# Fitting a minibinder to a DUF2153 protein

The binder covers a largely helical surface, with hydrophobic side chains bordered by polar and charged ones, on a DUF2153 family protein from the TACK group of archaea. Every structure and binding effect described here is computed, not measured.

Target sequence: MSSAFYRYIEYLLREQKNLEEKVNTMSKAELVSLGRSLVATYEESLRGFDGWFTNFYIMDKMEEETLKDIVRNLISIGFQLLKYDRDITKAWYEMEMSEKKRMAEEEAKKKTASSIV

Starting binder, a 64-residue design with two helices: MSDRDEDALRQELASLSARLALINEIWEIVRRNDVGDPATLRRLKRLGREMEEIAEAAERRAAA

Folding the sequences together gives this model.
Amino acid sequence: MSSAFYRYIEYLLREQKNLEEKVNTMSKAELVSLGRSLVATYEESLRGFDGWFTNFYIMDKMEEETLKDIVRNLISIGFQLLKYDRDITKAWYEMEMSEKKRMAEEEAKKKTASSIV
Amino acid sequence: MSDRDEDALRQELASLSARLALINEIWEIVRRNDVGDPATLRRLKRLGREMEEIAEAAERRAAA
């Protein structure tokens, strides 16, 4: 097995690790933007694989287990993207409403404290 | 939303990004290489298994 192949595997592992660290430091706005980018990337992937799955040479040469892994993960990713879009949008809206309420309460306390002093 | 719920959401996003990156890499390999080449097939098989391992790890975290 060539060193180029090992470097490729190491890159994939490193990229995932780096992405996890990056996601942990992202703002909620950045997470929404990343999610939208992932949806766009997923759509491009589907268009590519649609052309691929109609190619008899590729389908003849690919091992069945590998095809099953790819298809399972394509479907799983799609469901997770739909779940992600719902969950992060809801969380962001709730956070906005909570922040507005907190700010209104602080303004009310400020007016009350000002009248005492 | 709790800090735990937000952490779980961030972990899901990272796992999703990693698997999607592997999906795109598989597509690039098929596009640039002869799929009939045994070395190419071995690369694709390893990437497919890596995606499964990431998905299984995510399932274990969700179940915990």

Each mutant is compared with the parent sequence, the best design so far. Substitutions are always in the binder and are kept only where stated.

## Along both helices

What happens with p.Arg10Ile, p.Leu16His and p.Leu44Thr? Arg10 hydrogen-bonds to the backbone of target Val23 and Met26, Leu16 contacts target Ile77, Gln80 and Leu81, and Leu44 touches target Met62.

Prediction: Affinity decreases sharply, and no reliable binding pose emerges. Lost hydrogen bonds and added polarity at hydrophobic contacts could both contribute.

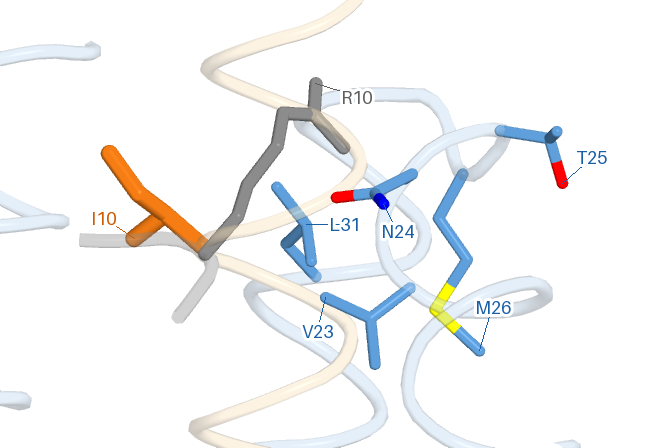
Here p.Arg10Ile is overlaid on the parent pose near target Val23 and Met26, with the old side chain gray, the new orange and target residues blue. The close-ups each come from a single predicted structure, whose polar contacts are dashed; a bond that most other predictions lack is treated as absent in the text.

How do p.Glu12Pro and p.Arg19Phe fare? Glu12 forms a salt bridge with target Lys83, while Arg19 hydrogen-bonds to target Asn73, Ser76 and Gln80.

Prediction: There is a large decrease in modelled affinity, with the pose uncertain. Proline may disrupt the helix, and phenylalanine cannot reproduce arginine's hydrogen bonds.

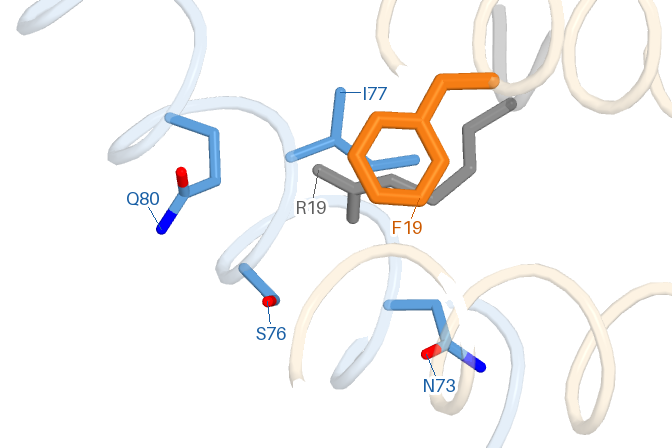
The p.Arg19Phe site with target Asn73, Ser76, Ile77 and Gln80.

What about p.Met51Thr with p.Glu52Lys? Met51 rests against target Ile70 and Asn73. Glu52 pairs with target Arg72 but lies near the like-charged target Asp69.

Prediction: Computed affinity decreases greatly, leaving no dependable pose. Repulsion from target Arg72 or lost hydrophobic contact may be responsible.

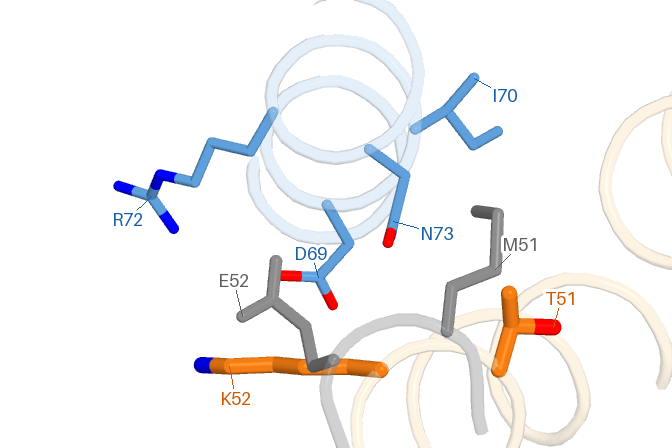
Both p.Glu52Lys and p.Met51Thr, with target Asp69, Ile70, Arg72 and Asn73.

## The loop and interface edges

Does p.Asp34Ser matter? This loop aspartate hydrogen-bonds to target Tyr57.

Prediction: Alone, it decreases expected affinity steeply, and the binder cannot be placed reliably. Serine, shorter and uncharged, may fail to maintain that bond.

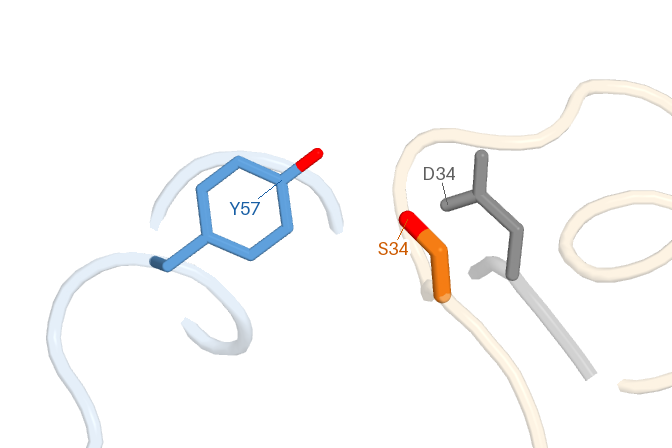
The p.Asp34Ser site beside target Tyr57.

What follows from p.Glu6Gln and p.Ile29Ala? Glu6 only grazes target Lys28, and Ile29 has no consistent partner.

Prediction: Modelled affinity decreases sharply, without a trustworthy pose. These sparse contacts do not explain why.

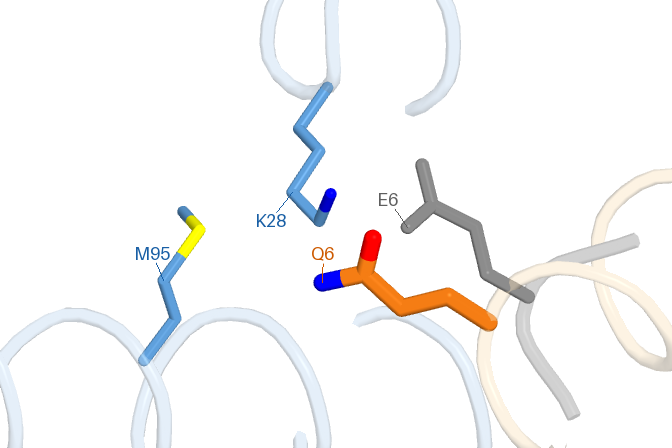
An overlay of p.Glu6Gln on the parent pose, with target Lys28 and Met95.

How about p.Arg10Tyr and p.Lys45Gln? Arg10 bonds to the target backbone, and Lys45 forms a salt bridge with target Glu63.

Prediction: The pair greatly decreases computed affinity and leaves the pose unresolved. Losing either positively charged anchor could be the cause.

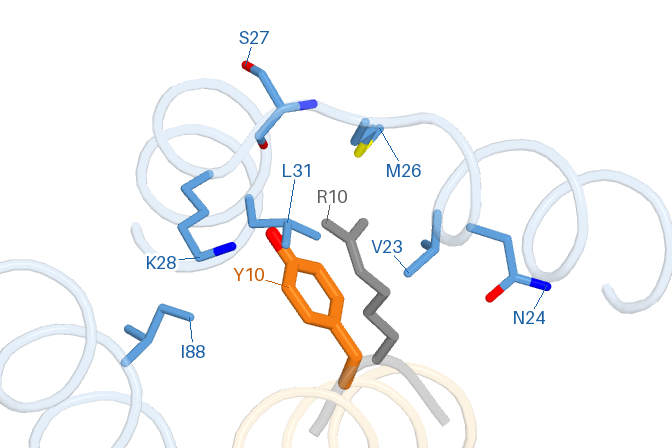
An overlay of p.Arg10Tyr on the parent pose, near target Val23, Met26 and Leu31.

## The central contacts and their flanks

What do p.Leu20Glu, p.Lys45Arg and p.Met51Leu do? Leu20 sits against target Leu38, Thr41 and Tyr42, Lys45 pairs with target Glu63, and Met51 touches target Ile70 and Asn73.

Prediction: Expected affinity decreases steeply, with no convincing pose. Burying glutamate's charge is the likeliest cause, since the other substitutions are conservative, but it is not tested alone.

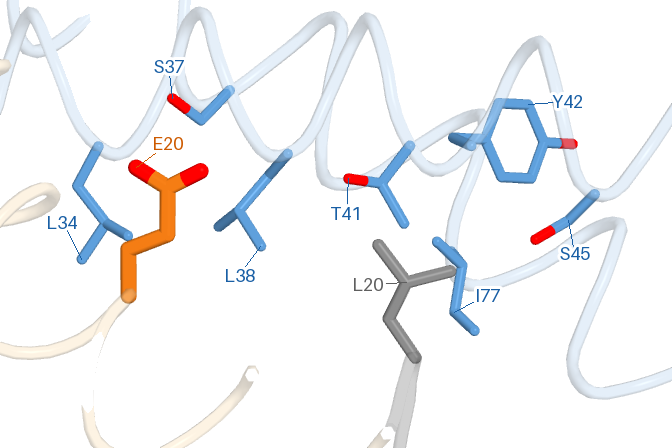
An overlay of p.Leu20Glu on the parent pose, among target Leu38, Thr41 and Tyr42.

What does p.Glu25Asp change? Glu25 makes no lasting contact with the target.

Prediction: A large decrease in computed affinity follows, and the pose is uncertain. Contacts offer no explanation, though aspartate's weaker preference for helices might.

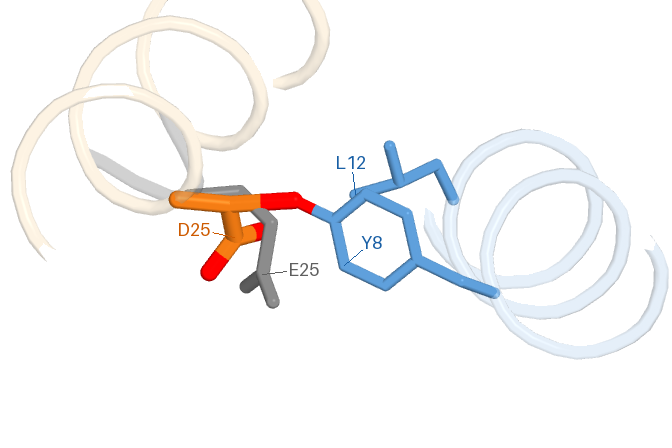
The p.Glu25Asp site with target Tyr8 and Leu12.

How do p.Leu16Ile and p.Arg46Trp fare? Leu16 lies against target Ile77, Gln80 and Leu81, while Arg46 has no regular partner.

Prediction: Modelled affinity increases greatly, and this mutant becomes the parent sequence. Ile16 contacts target Leu38, Gln80 and Leu81, and Trp46 reaches target Tyr6 and Ile9. A better central fit, an added hydrophobic patch or both may account for the gain.

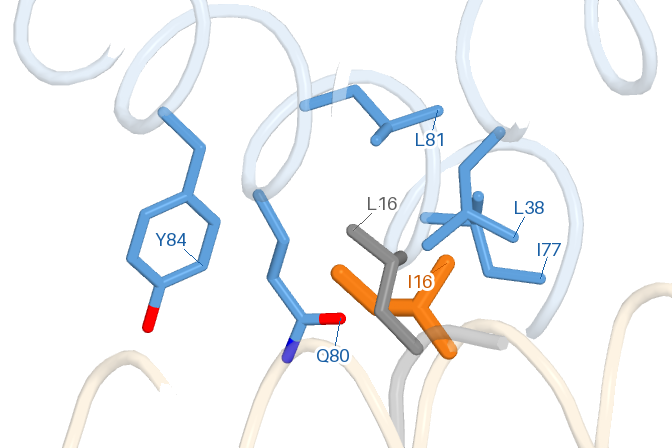
The p.Leu16Ile site among target Leu38, Ile77, Gln80, Leu81 and Tyr84.

What happens with p.Trp27Gln? The tryptophan lies against target Gly48 and Phe49.

Prediction: Affinity increases in the model, and the substitution is kept. Gln27 still touches target Phe49 and adds a hydrogen bond to the backbone of target Ser45, which may suit this spot better than a bulky ring. Binder Glu6 also gains a salt bridge with target Lys28.

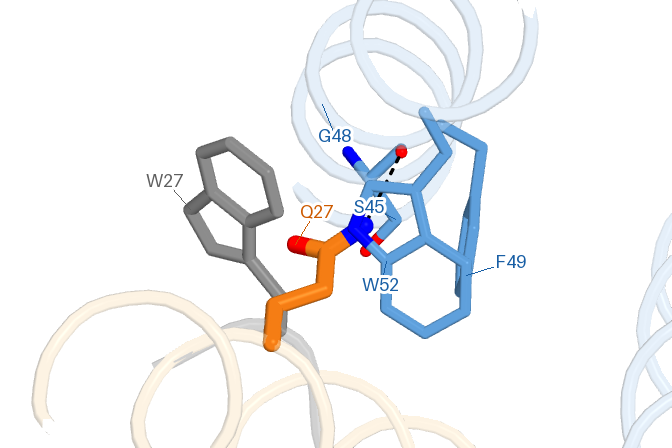
The p.Trp27Gln site with target Ser45, Gly48, Phe49 and Trp52.

## Polar contacts around the center

What if p.Gln27Trp comes with p.Lys45Arg and p.Glu52Thr? Gln27 bonds to target Ser45, Lys45 pairs with target Glu63, and Glu52 contacts target Asp69, Arg72 and Asn73.

Prediction: Computed affinity is about unchanged. Trp27 regains its earlier contacts, Arg45 preserves the salt bridge, and Thr52 hydrogen-bonds to target Asp69 and Asn73. Relieved charge repulsion might offset the loss of glutamine.

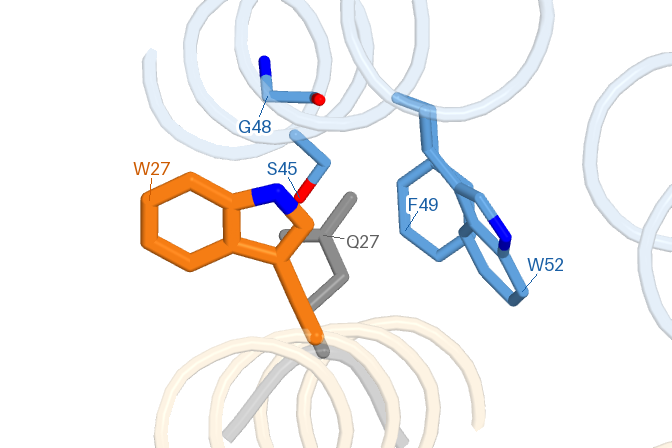
The p.Gln27Trp site with target Ser45, Gly48, Phe49 and Trp52.

What about p.Arg10His, p.Glu12Gln and p.Glu25Val? Arg10 bonds to the target backbone, Glu12 now touches target Gln80, and Glu25 now meets target Tyr8 and Ile9.

Prediction: Expected affinity holds roughly steady. His10 loses the backbone bonds but stays against target Val23 and Leu31, Gln12 hydrogen-bonds to target Gln80, and Val25 touches target Ile9. Gains and losses may cancel.

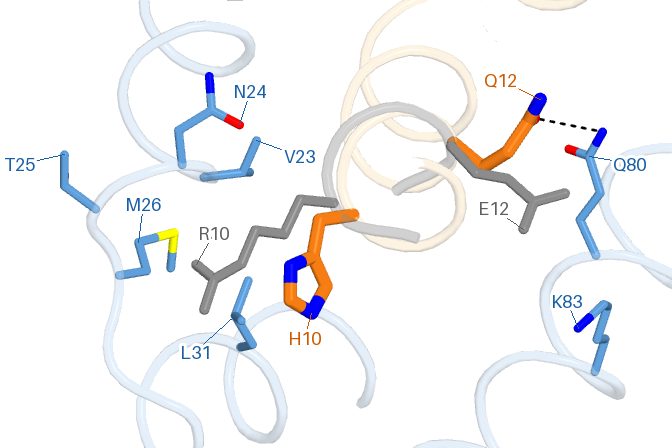
Both p.Arg10His and p.Glu12Gln, with target Val23, Leu31, Gln80 and Lys83.

Do p.Gln27Asn and p.Glu52Thr shift the balance? Gln27 contacts target Ser45 and Phe49, while Glu52 pairs with target Arg72 near target Asp69.

Prediction: There is little change in modelled affinity. Asn27 reproduces glutamine's contacts, and Thr52 bonds to target Asp69 and Asn73, plausibly making up for the salt bridge.

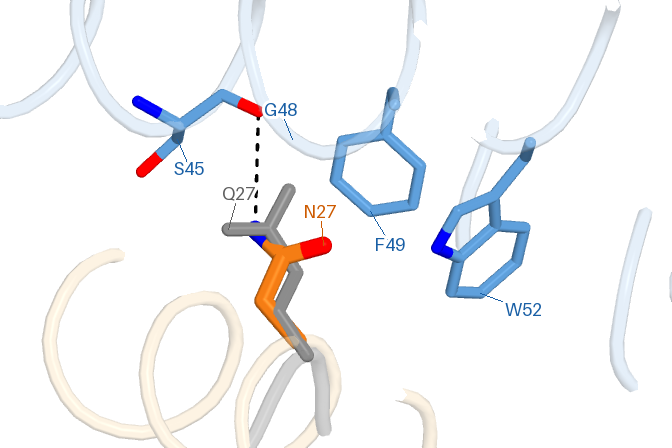
The p.Gln27Asn site with target Ser45, Gly48, Phe49 and Trp52.

## Facing the target's N-terminal and C-terminal helices

What comes of p.Ala14Leu, p.Gly48Val and p.Met51Leu? Ala14 touches target Glu20 and Val23, Gly48 just brushes target Asp69, and Met51 meets target Ile70 and Asn73.

Prediction: Together they increase computed affinity, and all enter the parent sequence. Leu14 additionally reaches target Leu19, Val48 rests on target Asp69, and Leu51 retains target Asn73. The larger side chains at 14 and 48 may fill spare space, though neither is tested alone.

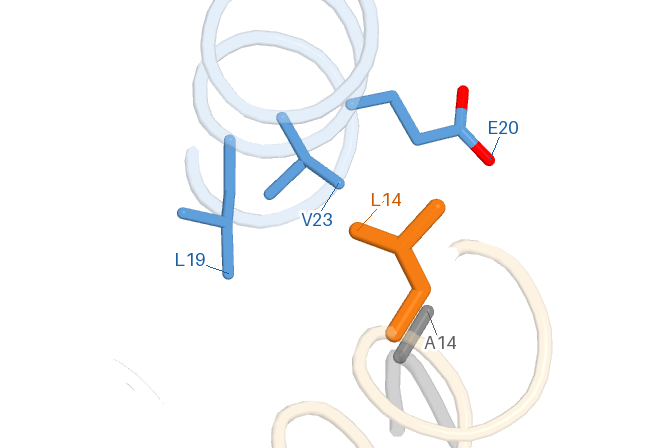
The p.Ala14Leu site with target Leu19, Glu20 and Val23.

How do p.Arg19Met and p.Glu52Ile fare? Arg19 hydrogen-bonds to target Asn73, Ser76 and Gln80, while Glu52 sits near the negative charge of target Asp69.

Prediction: Expected affinity decreases. Met19 touches target Asn73 and Ile77, and Ile52 touches target Asp69. Losing arginine's hydrogen bonds probably outweighs any relief from repulsion.

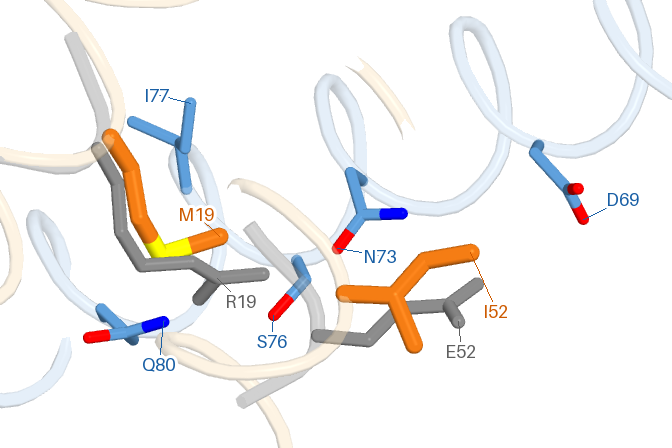
Both p.Arg19Met and p.Glu52Ile, with target Asp69, Asn73, Ser76, Ile77 and Gln80.

What does p.Glu25Tyr do? In this parent sequence, Glu25 touches target Tyr8.

Prediction: Modelled affinity decreases sharply, even though Tyr25 contacts target Phe5, Tyr8, Ile9 and Leu12. The ring may shift the binder, since binder Glu6 loses its salt bridge and binder Leu9 leaves target Ile88.

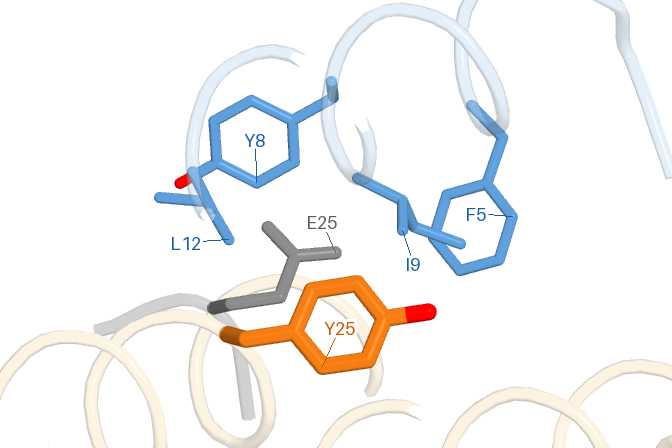
The p.Glu25Tyr site with target Phe5, Tyr8, Ile9 and Leu12.

## The whole interface

The best design carries p.Ala14Leu, p.Leu16Ile, p.Trp27Gln, p.Arg46Trp, p.Gly48Val and p.Met51Leu, and its predicted affinity is far above the starting binder's.

Final sequence: MSDRDEDALRQELLSISARLALINEIQEIVRRNDVGDPATLRRLKWLVRELEEIAEAAERRAAA

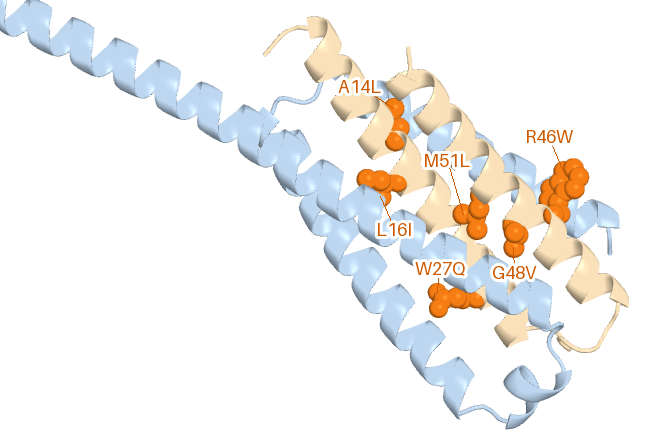
The final complex, with the target pale blue, the binder pale orange and substituted side chains as orange spheres.

The predictions favor a hydrophobic stripe at binder positions 13, 16, 20 and 23, facing target Leu38, Phe49, Ile77 and Leu81. Around it they favor polar binder anchors: Arg19 for hydrogen bonds, an amide at 27, Asp34 in the loop and a positive charge at 45. Binder Leu14, Ile16, Trp46, Val48 and Leu51 are favored too, though supported only in combinations.

The predictions disfavor serine at binder position 34 and aspartate or tyrosine at 25. Less certainly, because other substitutions accompany them, they also argue against proline at 12, a charge at 20 and a nonpolar replacement for Arg19.